Designing a minibinder against an MqsA family antitoxin

The target is a type II toxin-antitoxin system MqsA family antitoxin from Pseudomonadota, possibly a single domain of it.

Target sequence: MQRMADTLQAFMRDMDARQAAELRATRKRLGLKQAEAAAIFGGGANAFSEYERGIRQPSKSMLLLLQLLDRHPELLSEVRQSAQLGT

Starting binder sequence: MDYFEQFNEFDKEEYKELSGMSDEELKKLLKENPLLETYIFRLILGGAIKKDLEEAMKFAERFAKVAGYSEEEQKNMLEFIEKAAEEYEKANQ

In silico complex, binder last:
């Protein structure tokens, strides 16, 4: 049991690292610093640091929005303006 | 125990939707949404733990194939899912 639990942890850490790396790559393709991404997408000032370290998992809605913007980067300016107005 | 708490809010409707996709639809979804790969894997794992291990293993095989996992990566994924479901049963049922 303990050996199987250790194997489970190792596999999930690899999967979480892949997620964190892909998230970091997506943010960079959008041209956003971590603080800018947090201001636009929410989750608190440290959210993207935590996501990109694999400490915290993004919400489904955040992942979908990021993927939409990755496919349609021209929409980022409208999302940024809306996030600014909502503050 | 903390590891398995993430599955307490397993979304059965979303699992049915994704598992019901054709291989072509799933492949397109993953190509357009690389960030969803780990999210979908966690959903498959939730299905194995909370619904039906054999069904989830078949879905995992489809997922690994369309996502382009090597045969070794696919074997590791399926082993992980099976062992996680066994460990959950011992810990909670």
């Amino acid at each position: 049991m303990q050996r199987m639990a250790d194997t489970l942890q190792a596999f999930m850490r690899d999967m979480d690292a892949r997620q964190a790396a892909e998230l970091r790559a997506t943010r960079k393709r959008l041209g956003l610093k971590q603080a800018e991404a947090a201001a636009i997408f929410g989750g608190g000032a440290n959210a993207f640091s935590e996501y990109e370290r694999g400490i915290r998992q993004p919400s489904k809605s955040m992942l979908l929005l990021l993927q939409l913007l990755d496919r349609h980067p021209e929409l980022l300016s409208e999302v940024r303006q809306s996030a600014q107005l909502g503050t | 125990m903390d590891y398995f708490e993430q599955f307490n809010e397993f979304d059965k409707e979303e699992y049915k939707e994704l598992s019901g996709m054709s291989d072509e639809e799933l492949k397109k979804l993953l190509k357009e949404n690389p960030l969803l790969e780990t999210y979908i894997f966690r959903l498959i794992l939730g299905g194995a733990i909370k619904k039906d291990l054999e069904e989830a293993m078949k879905f995992a095989e489809r997922f690994a194939k369309v996502a382009g996992y090597s045969e070794e990566e696919q074997k590791n994924m399926l082993e992980f899912i099976e062992k996680a479901a066994e460990e959950y049963e011992k810990a909670n049922q």

Nothing here is measured experimentally; all structures and binding effects are computational predictions.

Design 1. With E14D, P34H, L36F and A84L, the binder is predicted to bind more loosely than the parent sequence (the best so far, here the start). Asp14 keeps the salt bridge to target Lys60, and Phe36 still packs against target Leu63 and Leu64. His34 loses proline's contact with target Glu22, and Leu84 finds no steady partner. Polar bonds to target Arg18, Gln67 and Arg71 also disappear. No single substitution can be blamed, and none is kept.

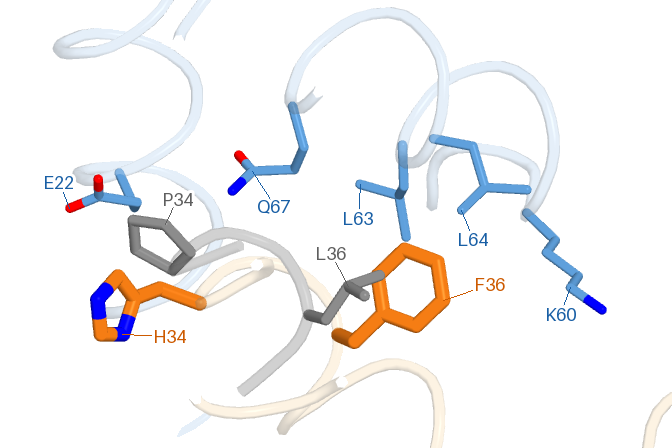
L36F and P34H near target Glu22, Leu63 and Leu64, with old side chains gray, new ones orange and target residues blue. These views use one predicted model apiece and draw its polar contacts as dashes; some don't hold up in repeat predictions, and the text doesn't count them.

Design 2. With L35V and T38P, predicted binding suffers greatly. In the parent's fourth helix, Leu35 nestles among target Glu22, Leu23, Thr26, Leu63, Leu66 and Gln67, while Thr38 hydrogen-bonds to the backbone of target Met15. The variant cannot be placed reliably on the target. Proline lacks both the hydroxyl and a backbone NH, so it may disrupt that bond and the helix, though its effect is not isolated.

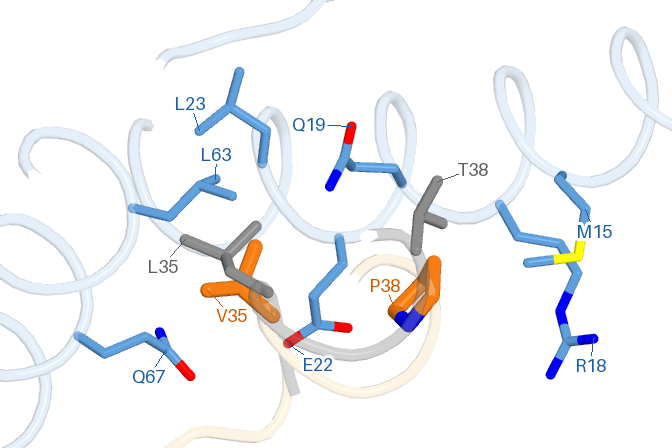
L35V and T38P with target Met15, Gln19, Leu23 and Leu63.

Design 3. Relative to the parent sequence, Y3F does not appreciably alter the predicted association. The ring in the first helix still rests on target Met12 and now also meets target Met4. The hydroxyl appears dispensable beside these nonpolar side chains. The parent stays.

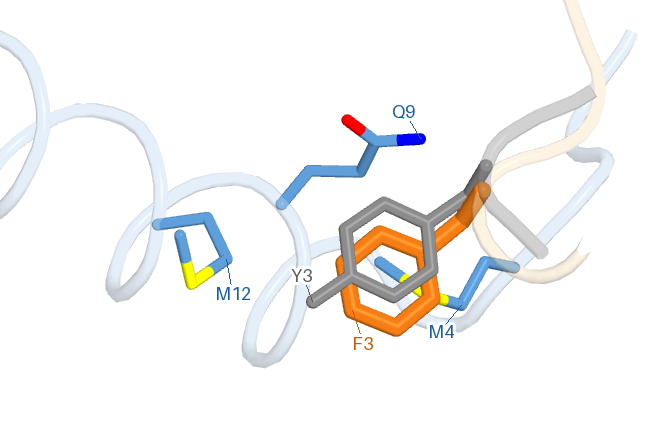
Y3F with target Met4, Gln9 and Met12.

Design 4. Once L35I and K90L are made, the binder is expected to grip about as tightly as its parent. Ile35 retains much of leucine's packing but loses target Thr26 and Leu66 and the backbone hydrogen bonds. Position 90 has no steady contact either way. Target Arg18 trades a salt bridge with binder Glu73 for a hydrogen bond with binder Tyr69. Neither substitution is kept.

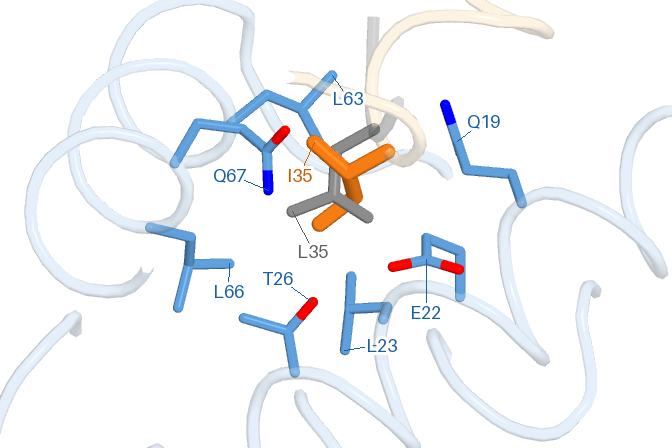
L35I with target Leu23, Thr26, Leu63 and Leu66.

Design 5. With K83R, the binder is predicted to bind as before. In the sixth helix, Lys83 lies against target Met4 and Leu8, whereas arginine touches only Leu8. Neither forms a salt bridge, so the position probably offers only peripheral packing. Lysine stays.

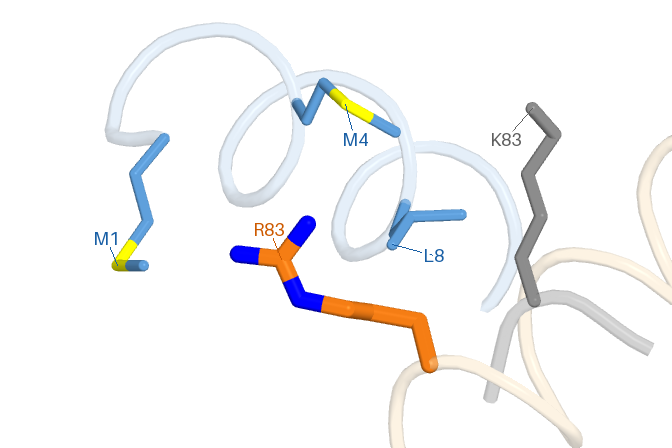
K83R with target Met4 and Leu8.

Design 6. For E32D, computed binding is essentially unaffected. This third-helix residue hydrogen-bonds to target Arg71 through its backbone, which plausibly explains why a shorter side chain is tolerated. Asp32 adds some packing against Arg71 but is not carried forward.

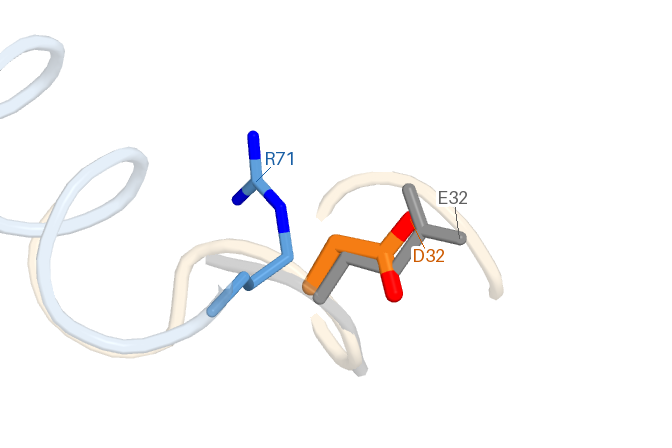
E32D beside target Arg71.

Design 7. Relative to the parent sequence, L35S leaves the modelled association about the same. Serine gives up leucine's broad packing and engages only target Gln67, adding a side-chain hydrogen bond. Elsewhere, binder Glu37 gains packing on target Met15 and binder Arg42 bonds to target Gln57, perhaps compensating. Leu35 stays, but its many contacts seem to overstate its importance.

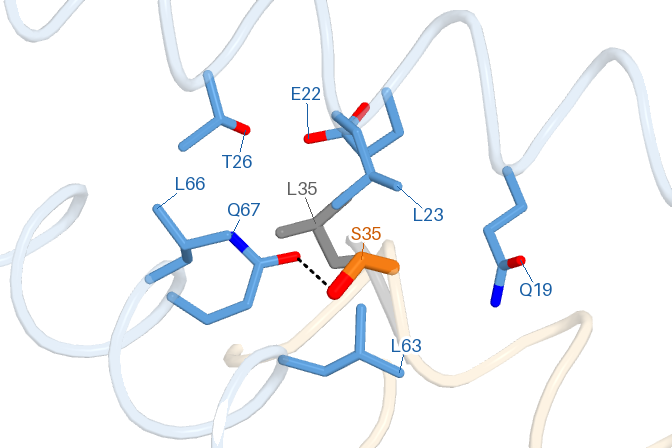
L35S with target Leu23, Leu63 and Gln67.

Design 8. Once P34H is made, the predicted grip is about as tight as the parent's. At the start of the fourth helix, histidine preserves the packing on target Glu22 and adds hydrogen bonds to it and, through the backbone, to target Gln67. Such bonds may merely replace bonds to water. Proline stays.

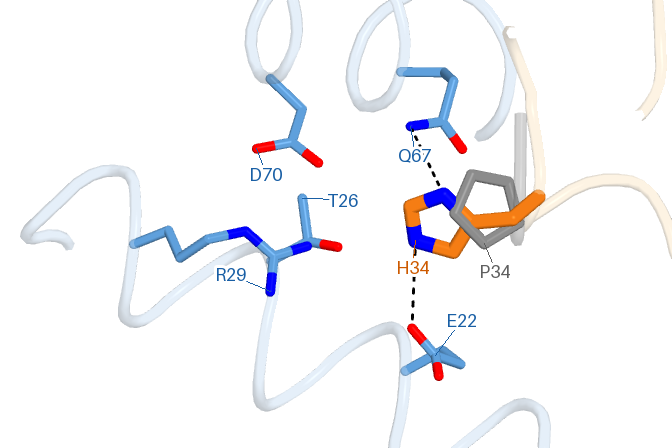
P34H with target Glu22 and Gln67.

Design 9. With E14D alone, the binder is predicted to bind more tightly. Both acids pack against target Lys60 from the second helix and form a salt bridge with it. Binder Asn33 switches its hydrogen bond from target Arg71 to Gln67, and binder Arg42 gains one to target Gln57, while some packing by binder Pro34 and Leu35 is lost. The shorter, less flexible aspartate may hold the bridge at lower cost, though the contacts do not establish this. This becomes the parent sequence, and suggests that design 1 suffers from its other substitutions or their combination.

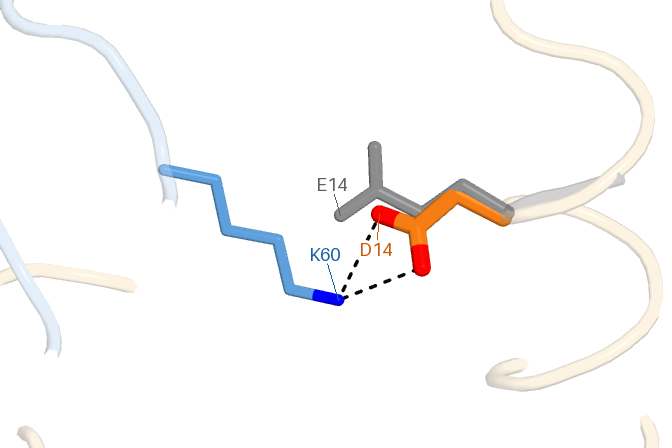
E14D beside target Lys60, with the old binder laid onto the new pose.

Design 10. For F80S, predicted binding is largely unchanged. Phe80, in the sixth helix, packs against target Leu8 and Met12, while serine reaches only Leu8. An aromatic ring seems unnecessary here, but the parent stays.

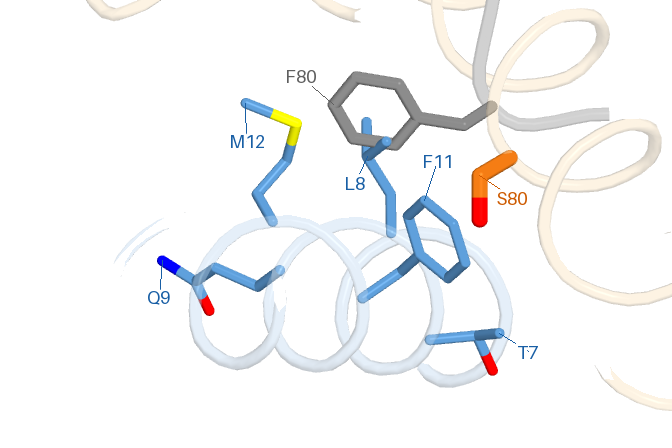
F80S with target Leu8, Phe11 and Met12.

Design 11. Relative to the parent sequence, R42L with M77W greatly weakens the predicted association. Arg42 in the parent packs on target Met12, forms a salt bridge with target Asp16 and hydrogen-bonds to target Gln57. Leucine can supply neither polar interaction. Binder Met77 only grazes target Phe11, and tryptophan may crowd that spot. The variant has no dependable bound arrangement, and either substitution could be responsible.

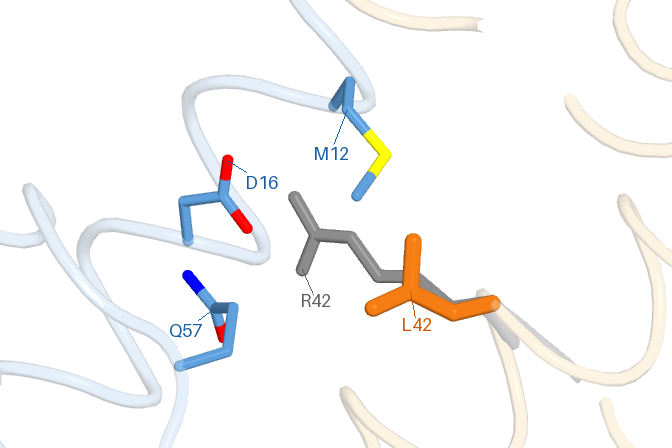
R42L with target Met12, Asp16 and Gln57, the variant laid onto the earlier design's pose.

Design 12. Once D14E, L45I, F80Y and A91E are made, the binder is expected to grip more loosely. Glu14 keeps the bridge to target Lys60, Tyr80 packs on target Leu8 and Met12 as phenylalanine does, and positions 45 and 91 remain without steady contacts. The contacts do not explain the loss, although undoing E14D is a plausible contributor. The parent stays.

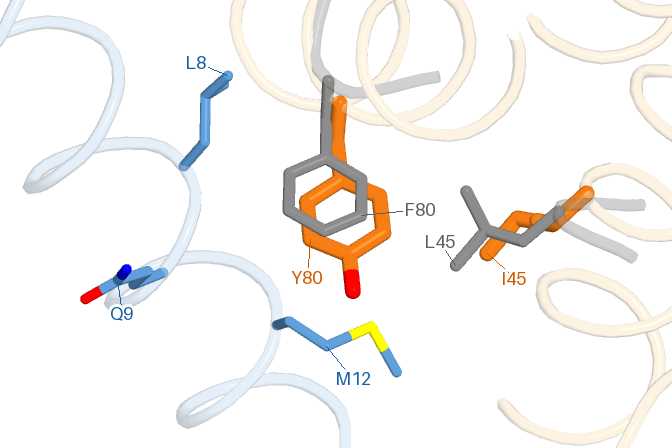
F80Y and L45I near target Leu8, Gln9 and Met12.

Design 13. With L45V and F80S, the binder is predicted to bind more tightly. Val45, in the fourth helix, packs against target Leu8, where leucine makes no steady contact. Ser80 again touches Leu8 and releases target Met12, and binder Phe41 now reaches Leu8 too. Since F80S alone is neutral on this parent, the gain points to L45V or the pairing. Smaller side chains may let Leu8 settle closer. Both substitutions enter the parent sequence.

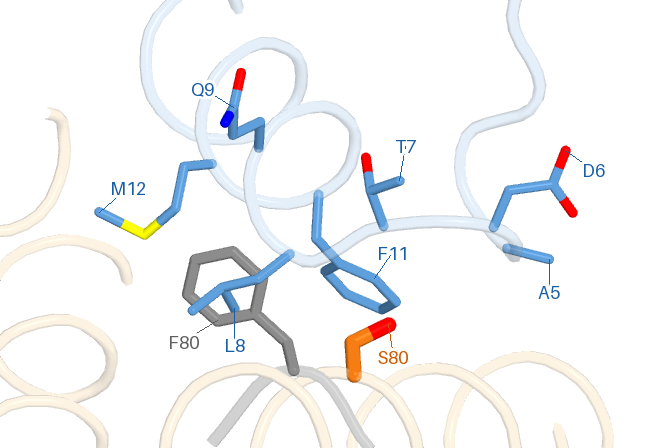
F80S with target Thr7, Leu8, Phe11 and Met12.

Design 14. With L36Y and F41W, computed binding suffers. Tyr36 extends its packing from target Leu63 to Lys60 and Leu64. Trp41 keeps target Met15 and gains Phe11, but loses Leu8 and Met12, and binder Glu37 loses its salt bridge to target Arg18. The larger rings may shift the fourth helix away from its best fit, though neither is tested alone. Both are dropped.

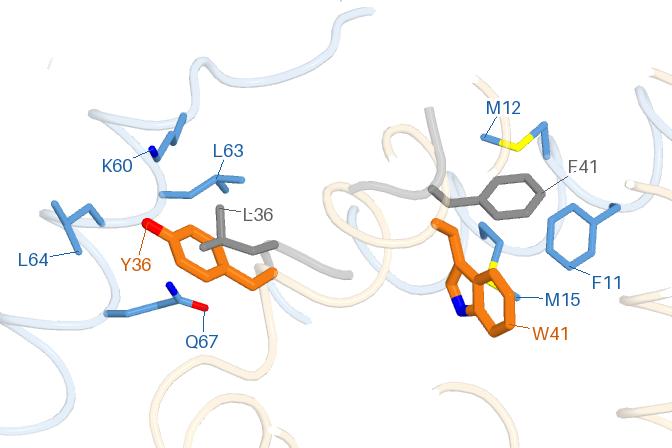
L36Y and F41W with target Phe11, Met12, Met15, Lys60, Leu63 and Leu64.

Design 15. Relative to the parent sequence, Y3F, L18F, F63L and E87D together strengthen the predicted association. Phe3 adds target Ala5 and Met12 to tyrosine's contacts with Leu8 and Gln9. Two positions newly engage: Phe18 packs against target Lys60, and Asp87 packs on target Met4 and hydrogen-bonds to the backbone of Ala5. Binder position 63 remains without steady contact. Broader coverage may outweigh lost polar bonds to target Arg18 and Met15. Credit cannot be divided, and Y3F alone is neutral in an earlier parent. All four are carried forward.

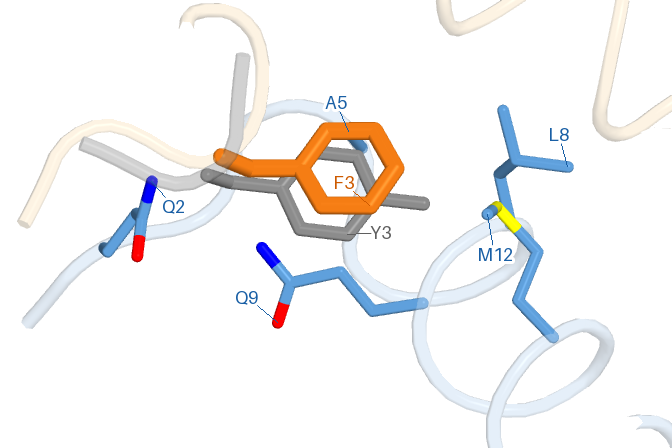
Y3F with target Ala5, Leu8, Gln9 and Met12.

Design 16. Once M1N and D52S are made, the predicted grip is about as tight as the parent's. Both positions lie in loops with no steady target contact before or after, which probably explains the indifference. Neither substitution is kept.

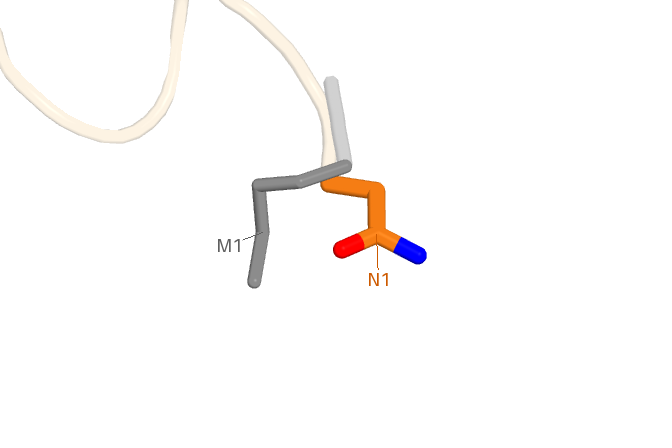
M1N, with no target residue close enough to be drawn.

The best overall is design 15, which carries Y3F, E14D, L18F, L45V, F63L, F80S and E87D. It is predicted to bind far better than the start, with a confidently modelled interface.

Final binder sequence: MDFFEQFNEFDKEDYKEFSGMSDEELKKLLKENPLLETYIFRLIVGGAIKKDLEEAMKFAERLAKVAGYSEEEQKNMLESIEKAAEDYEKANQ

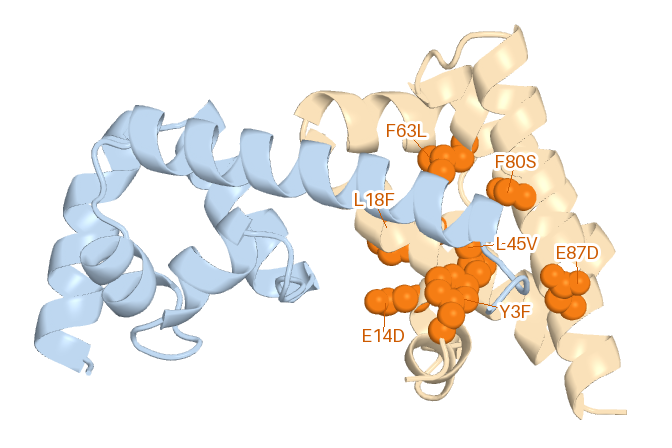
The final complex, with the target pale blue, the binder pale orange and side chains that differ from the start as orange spheres.

The predictions favor close nonpolar coverage of target Met4, Leu8, Phe11, Met12 and Met15, using phenylalanine at binder positions 3 and 41 and the compact Val45 and Ser80 around target Leu8. Binder Asp87 adds a backbone contact at this patch's edge. Target Lys60 is best served by binder Asp14 rather than glutamate, with Phe18 alongside. Binder Arg42 complements target Asp16 and Gln57, while Leu35 and Leu36 cover target Leu23, Leu63 and Leu64, although position 35 tolerates even serine.

The predictions argue against proline at binder position 38, loss of the charge at 42, and larger rings at 36, 41 or 77, with the caveat that each appears only alongside other substitutions. Extra contacts alone do not reliably improve predicted binding.